# Nanobody swaps against a PRORP repeat region

The surface covered by this nanobody was a largely helical face of the pentacotripeptide-repeat region of a PRORP domain-containing protein from Selaginella moellendorffii. Exposed aromatic and aliphatic side chains lay beside a patch of mixed charge. All structures were computed, and whether a swap strengthened, weakened or preserved binding was likewise judged by calculation, not measurement.

Target sequence: MPEKNPYSWTLLVYGYAQLGLLERALGVFVAMPEKDLVALTAMMDSYTRNAAFDRAVEIFNEAKLVESPDRACFTSALVACSHWGRVGMGMRVLDSMERDYGLIPGEQHYRCVSDLWARAAERV

Starting nanobody: QVQLQESGGGLVQTGGSLRLSCKASGRTSGILYMAWSRQAPGKQREFVASIGVSSGNAYYSGSVKGRFTVSRDNAKETVYLQMNDLKPEDSAVYYCAAFQRYSLGGRDVYEFYWGRGTQVTVSS

Computed backbone of the complex, before any changes:
């Protein structure tokens, strides 16, 4: 029995994403009348778990055009960049977080920075 | 262009301490993050520590956390790595790195720079 309350769309996207059901999460996400940051971040995380890192970054870039990304959204973007091996892109995302959005990175963001530096060091 | 010069390496006994320095020179405006990595013979280069230039926030690999401290001089052109309780497995060439943003023709340009390294040898 589908839920129809005001929060059903976001909860379904989040729930399917957490269960690893990418195609179902995407189906709900596309059907959403308006997408909020929780749904956007859940889709980014779902794409990342399925190694679709380019699509996760596409969602992030779309979020920047129509929303104001929060700290969680930036964490998801940095994780995608790190797993994708796009170190330069990840470091630019971190710079934008502080400079363009006034968001001070926390422990999770600096953990991602450490992972980005580790990948950069491996490629020397 | 940025040049990084590490110094302070040498031979030290197990349990001893060393302080590494990394001086940045050239067009250093816009350095956002600095980091230390290391490479032992026959091993991959690995992340050691990083510091945000503006924030002063530091992050450490698990293998050095609690023993090493990264810091930055008030002049903002030198980063340090204080290494305490040194072990033979800390023996490596230690490399400084920097990530810089600068403006060129109204565009942001981002670059990584790597130092030439300094040898640390910990004897038993």
């Amino acid at each position: 029995m589908p839920e129809k309350n005001p929060y059903s769309w976001t909860l379904l996207v989040y729930g399917y994403a957490q269960l690893g059901l990418l195609e179902r999460a995407l189906g709900v996400f596309v059907a959403m009348p308006e997408k909020d940051l929780v749904a956007l971040t859940a889709m980014m995380d779902s794409y990342t778990r399925n190694a679709a890192f380019d699509r996760a970054v596409e969602i992030f870039n779309e979020a920047k055009l129509v929303e104001s990304p929060d700290r969680a959204c930036f964490t998801s973007a940095l994780v995608a960049c790190s797993h994708w091996g796009r170190v330069g892109m990840g470091m630019r995302v971190l710079d934008s977080m502080e400079r363009d959005y006034g968001l001070i990175p926390g422990e999770q963001h600096y953990r991602c920075v450490s992972d980005l530096w580790a990948r950069a060091a491996e490629r020397v | 262009q940025v040049q990084l010069q590490e110094s302070g390496g040498g031979l030290v006994q197990t349990g001893g301490s060393l302080r590494l320095s990394c001086k940045a020179s050239g067009r250093t405006s816009g350095i956002l993050y600095m980091a230390w990595s290391r490479q032992a013979p026959g091993k991959q280069r690995e992340f050691v520590a990083s510091i945000g230039v503006s924030s002063g926030n530091a992050y450490y690999s698990g293998s050095v956390k609690g023993r090493f401290t990264v810091s930055r001089d008030n002049a903002k052109e030198t980063v340090y790595l204080q290494m305490n309780d040194l072990k033979p497995e800390d023996s490596a060439v230690y490399y400084c790195a920097a990530f810089q943003r600068y403006s060129l023709g109204g565009r942001d340009v981002y670059e990584f720079y790597w130092g030439r390294g300094t040898q640390v040898t910990v004897s038993s």

Numbering runs sequentially along each chain, not by an antibody scheme. Both chains began with a tyrosine at position 110.

In the starting model, binder Y33, A35, F47, A97, F99 and F112 gathered around target W117, with the CDR3 phenylalanines also reaching target M91. Binder R101 and D108 formed salt bridges with target D95 and R99, respectively. This design was the first running best.

## S50F and S55V

When introduced into this binder, S50F and S55V had no clear effect on predicted binding. In CDR2, binder S50 had only grazed target V113 and W117, whereas phenylalanine lay against both, plus target Y110 and S114. Valine at 55 gave up the serine's hydrogen bond to target Y110. Gain and loss may have cancelled, and neither swap was kept.

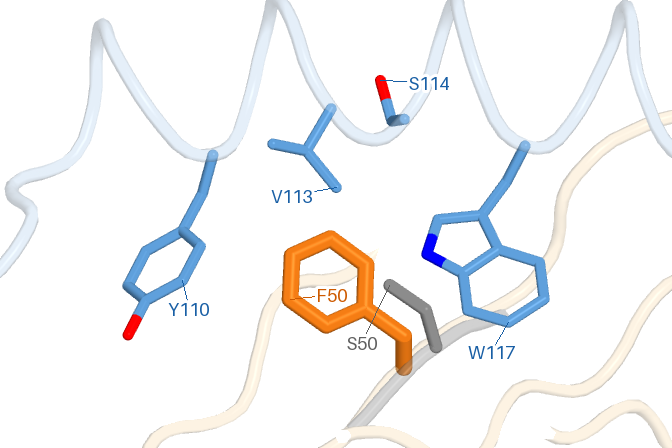
S50F beside target Y110, V113, S114 and W117, with the old side chain gray, the new one orange and target residues blue, as in all close-ups. Dashes in these pictures mark polar contacts in a single prediction; the text follows the consensus of the predictions, so the two can differ.

## G52R and Y59E

G52R with Y59E was likely an improvement in predicted binding. Binder G52 in CDR2 had made no stable contact, but arginine formed a salt bridge with target E98 and rested on target Y110. Glutamate at 59 still met target Y110 while losing the tyrosine's contacts with R111 and S114. The new charge pair was a plausible source of the gain, though it was not isolated. This candidate became the running best.

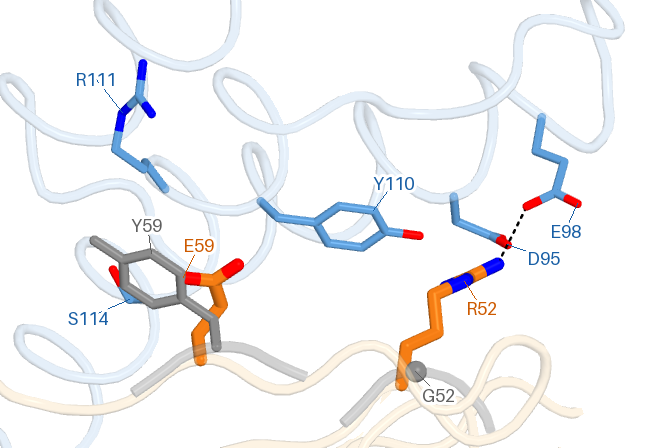
G52R and Y59E with target D95, E98, Y110, R111 and S114.

## N57R and Y110N

N57R and Y110N appeared to impair predicted binding severely. Binder N57 in CDR2 had touched target Y110, while the binder's own Y110, in CDR3, had lain against target R92 and hydrogen-bonded to D95. The candidate yielded no reliable pose, leaving its new contacts unknown, and was dropped.

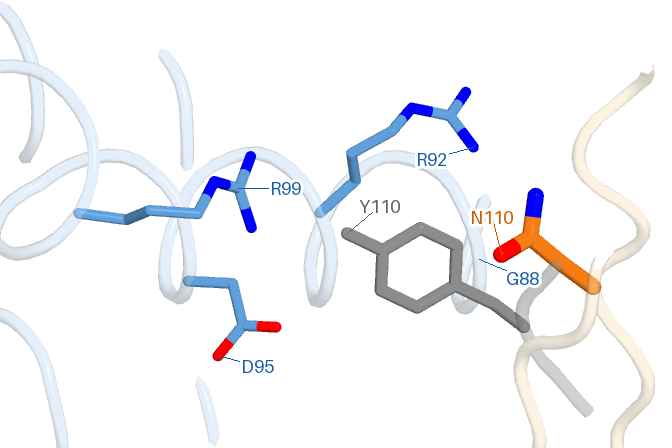
Binder Y110N with target G88, R92, D95 and R99.

## Y33M and F112N

The Y33M, F112N variant was assessed next, and its predicted binding was far weaker than that of the running best. Binder Y33 in CDR1 had covered target M91, L94, V113 and W117, and F112 in CDR3 had covered V87 and W117. No dependable complex emerged. Removing both rings, one for a small polar amide, probably left this hydrophobic patch poorly matched.

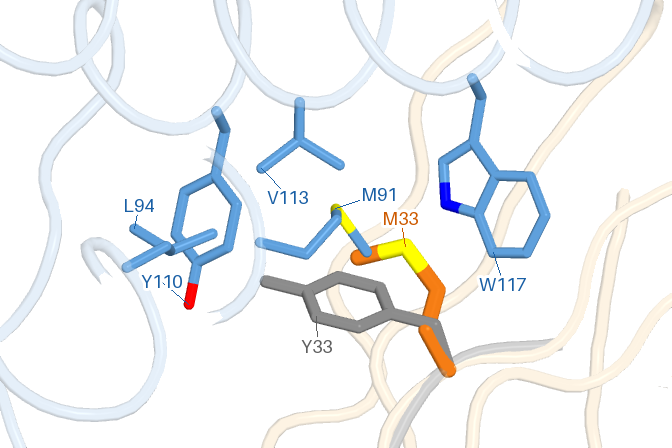
Y33M laid onto the earlier pose, with target M91, L94, Y110, V113 and W117.

## S55H, N57D and F112W

Under S55H, N57D and F112W, computed binding was much worse. Binder S55 had brushed target Y110 and N57 had rested on it, but the replacements could not be placed with confidence. Tryptophan may have been too large for the space by target V87 and W117, or aspartate may have been repelled by the nearby acidic patch.

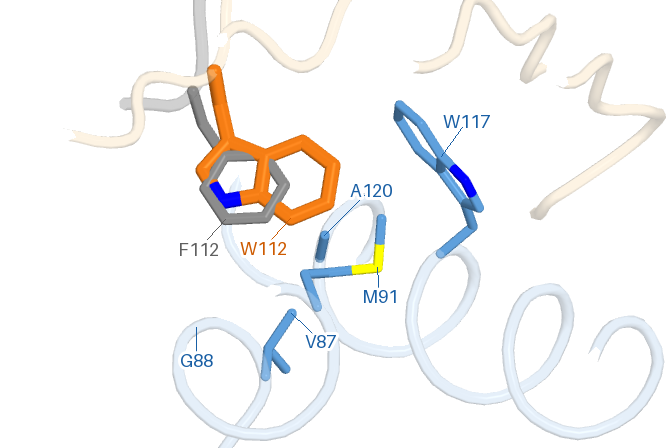
F112W with target V87, G88, M91, W117 and A120.

## L32K, A98L and Y110E

Once L32K, A98L and Y110E were made, the binder was expected to grip far more loosely than the running best. Binder L32 and Y110 had both contacted target D95, and A98 had just reached W117. No credible pose remained. A glutamate near that aspartate could have been unfavorable, as could extra bulk at 98.

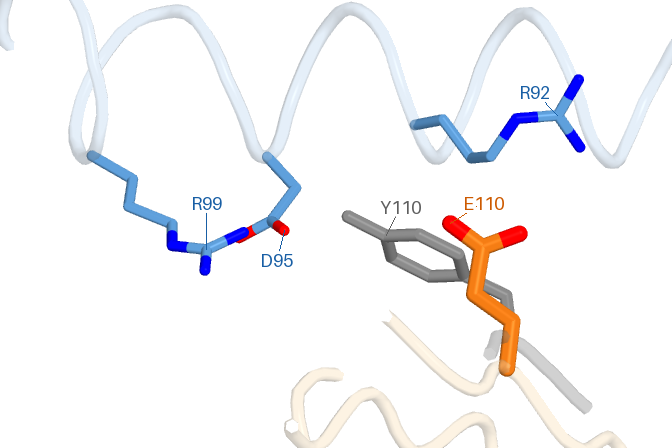
Binder Y110E laid onto the earlier pose, with target R92, D95 and R99.

## R52G and Y110S

Introducing R52G and Y110S greatly impaired predicted binding. Glycine removed the salt bridge to target E98, and serine removed the ring that had met R92 and D95. The arrangement of the chains became uncertain. Since the starting design had docked with G52, the reversion alone seemed an incomplete explanation.

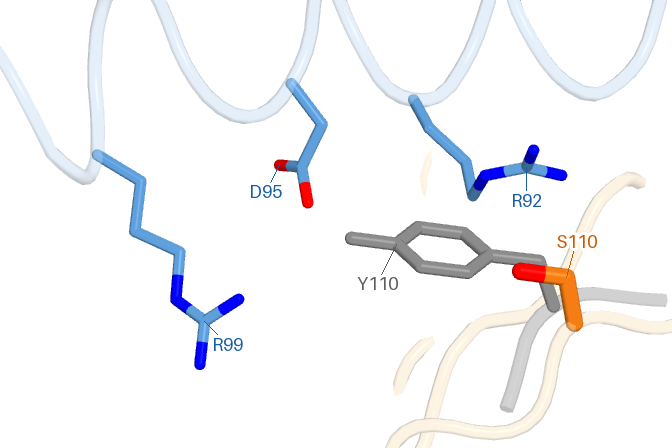
Binder Y110S laid onto the earlier pose, with target R92, D95 and R99.

## E59D, F99M and F112R

E59D, F99M and F112R were likely a major setback for computed binding. Binder E59 had touched target Y110, while F99 and F112 together had covered target V87, M91 and W117. No trustworthy pose was found. Losing both rings and bringing a charge to that nonpolar surface offered a plausible reason.

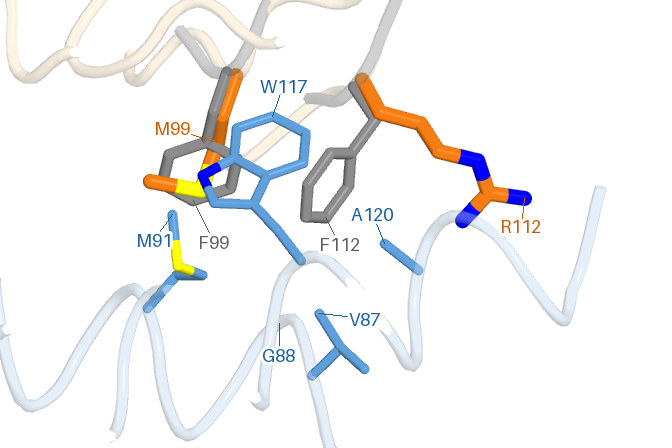
F112R and F99M laid onto the earlier pose, with target V87, G88, M91, W117 and A120.

## Y33F, R52E and F99D

Y33F, R52E and F99D appeared to weaken predicted binding drastically, leaving no convincing complex. Glutamate at 52 reversed the charge that had paired with target E98, and aspartate at 99 replaced a ring against M91 and W117. Either could have sufficed, so little was learned about removing the hydroxyl from binder Y33.

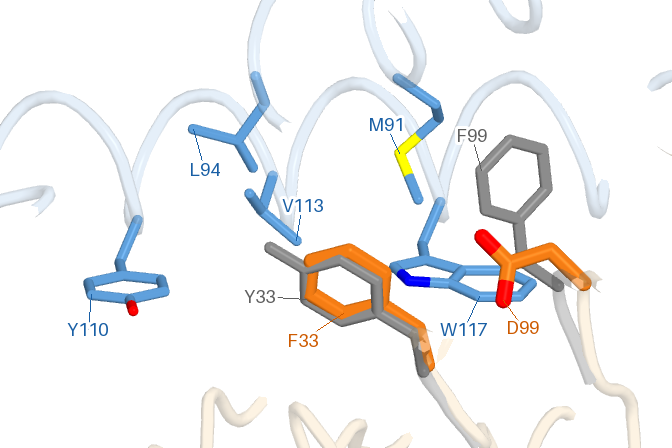
Y33F and F99D laid onto the earlier pose, with target M91, L94, Y110, V113 and W117.

## N57R, R101Y and D108Q

For the N57R, R101Y, D108Q variant, modelled binding was far weaker than that of the running best. Arginine at 57 still met target Y110. In CDR3, however, tyrosine at 101 lay against target R92 and lost the salt bridge to D95, while glutamine at 108 lost the one to R99. Binder Y110 also lost its hydrogen bond to target D95. Binder R52 picked up that aspartate, apparently without making up the deficit.

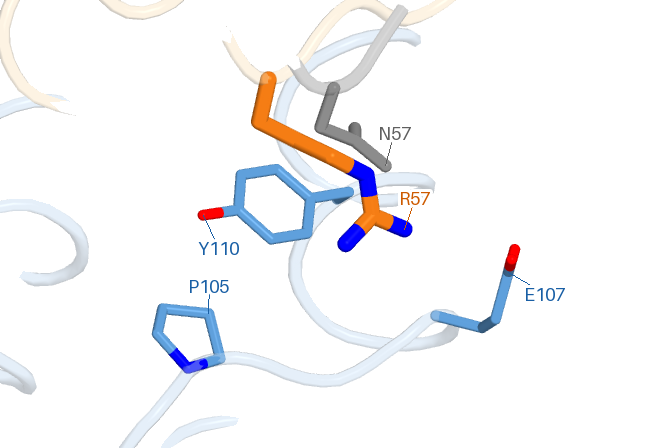
N57R with target P105, E107 and Y110.

## L32V, S50T and E59W

Under L32V, S50T and E59W, predicted binding was better. Valine at 32 preserved the contact with target D95. Threonine at 50 stayed against target W117 and added a hydrogen bond, while tryptophan at 59 spread across target E107 as well as Y110. Binder R52 now bridged both D95 and E98, and Y33 traded target V113 and W117 for a hydrogen bond to E98. A small hydroxyl-bearing residue and a broad ring seemed to suit this face, though neither was tested alone. All three swaps entered the running best.

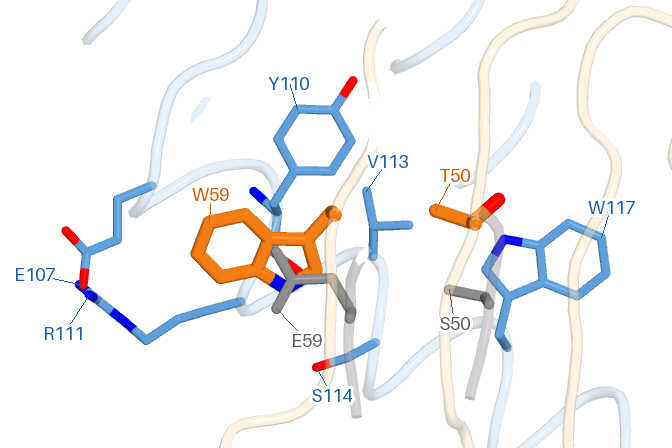
E59W and S50T with target E107, Y110, R111, V113, S114 and W117.

## T50D, N57D and Y110W

With T50D, N57D and Y110W in place, the binder was predicted to hold the target much more loosely. Binder T50 had hydrogen-bonded to target W117, N57 had skimmed E98, and Y110 had engaged R92 and D95. The new pose was unreliable. Carboxylates beside the tryptophan and the acidic patch may have been costly.

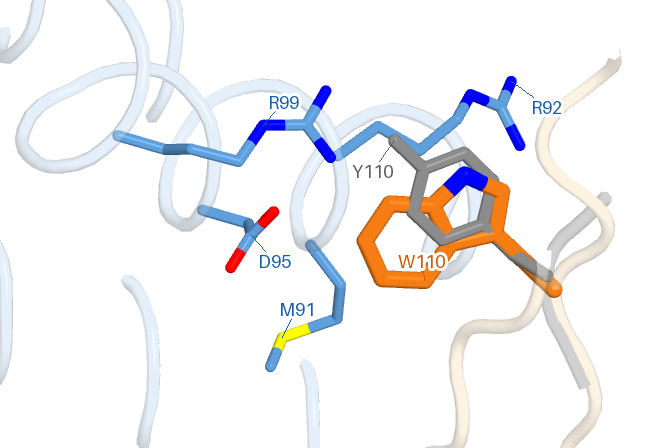
Binder Y110W with target M91, R92, D95 and R99.

## Y102F, S103P and Y110K

When introduced together, Y102F, S103P and Y110K improved predicted binding. CDR3 positions 102 and 103 made no lasting target contact before or after, and lysine at 110 gave up the tyrosine's contacts with R92 and D95. Binder E111 gained a salt bridge to target R92, while D108 lost its bridge to R99. Binder Y33 exchanged its hydrogen bond to E98 for contact with D95.

These contacts did not readily explain the gain, although proline might have reshaped the loop. The candidate became the running best, showing that binder Y110 was replaceable in this setting.

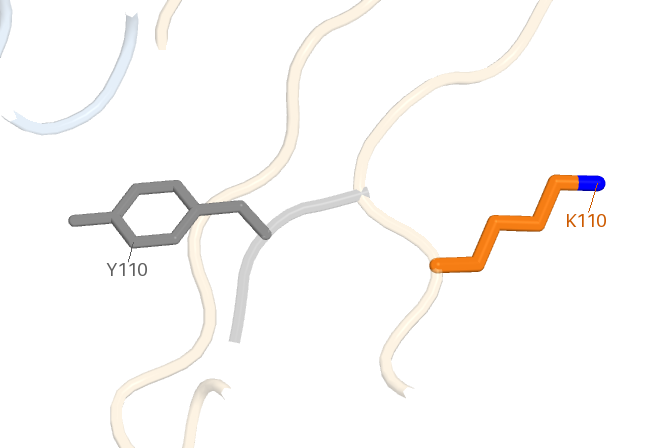
Binder Y110K, with the old binder laid onto the new pose and no target residue near enough to draw.

## A35P, R52Q and R101M

A35P, R52Q and R101M were likely a severe setback for predicted binding, and gave no reliable pose. Both binder arginines had paired with target D95, and R52 also with E98, which neutral replacements could not reproduce. Proline may also have distorted the strand where A35 had met target W117.

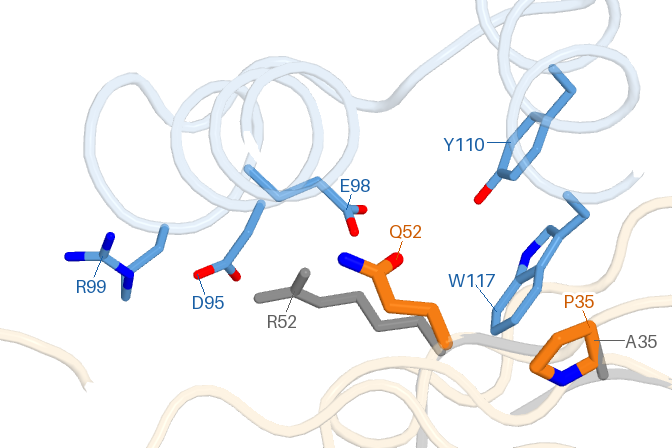
R52Q and A35P laid onto the earlier pose, with target D95, E98, R99, Y110 and W117.

## Y33V, T50I and R101S

Y33V, T50I and R101S appeared to reduce modelled binding sharply. Valine at 33 touched target M91 and W117 but no longer L94 or D95. Isoleucine at 50 met W117 without the threonine's hydrogen bond, and serine at 101 only grazed R92 and D95, forfeiting the salt bridge. Binder N57 also lost a hydrogen bond to target E98. These losses probably added up, and the running best stood.

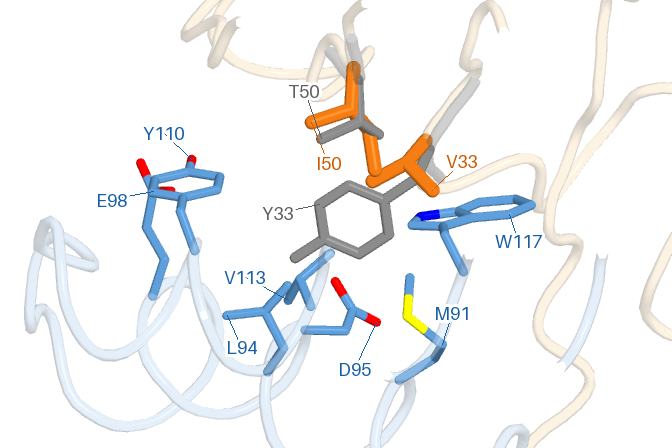
Y33V and T50I with target M91, L94, D95, E98, Y110, V113 and W117.

## The resulting design

The overall best carried L32V, S50T, G52R, Y59W, Y102F, S103P and Y110K. Its predicted binding was far better than the start's, with a confidently modelled interface.

Final sequence: QVQLQESGGGLVQTGGSLRLSCKASGRTSGIVYMAWSRQAPGKQREFVATIRVSSGNAWYSGSVKGRFTVSRDNAKETVYLQMNDLKPEDSAVYYCAAFQRFPLGGRDVKEFYWGRGTQVTVSS

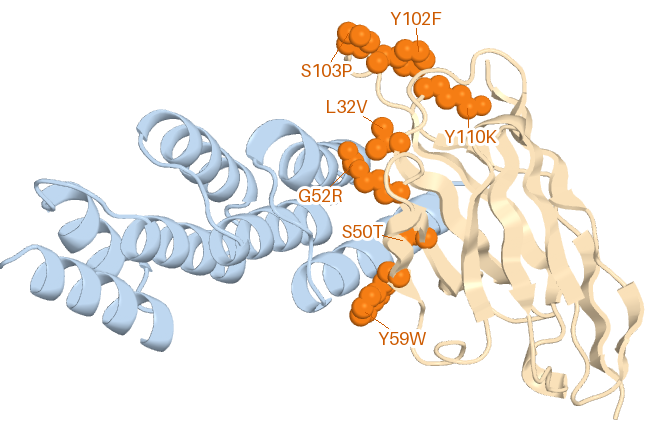
The final complex, target pale blue and binder pale orange, with side chains that differ from the start as orange spheres.

## What this target wants

The predictions favored aromatic cover for target M91, L94 and W117, supplied by binder Y33, F47, F99 and F112. Small A35 and A97 sat against W117, and T50 added a hydrogen bond. Binder W59 covered target E107 and Y110, while framework W114 covered target A120, A121 and V124.

At the charged patch, they favored arginines at binder 52 and 101 facing target D95 and E98, supported by N57 bonding to E98 and E111 pairing with R92. Binder 110 needed no direct contact, although lysine was the only replacement found in an improved candidate.

The predictions argued against removing those arginines, replacing the rings at 33, 99 and 112, or putting aspartate at 50 or 57. Every candidate combined swaps, so these preferences remain inferences about individual positions.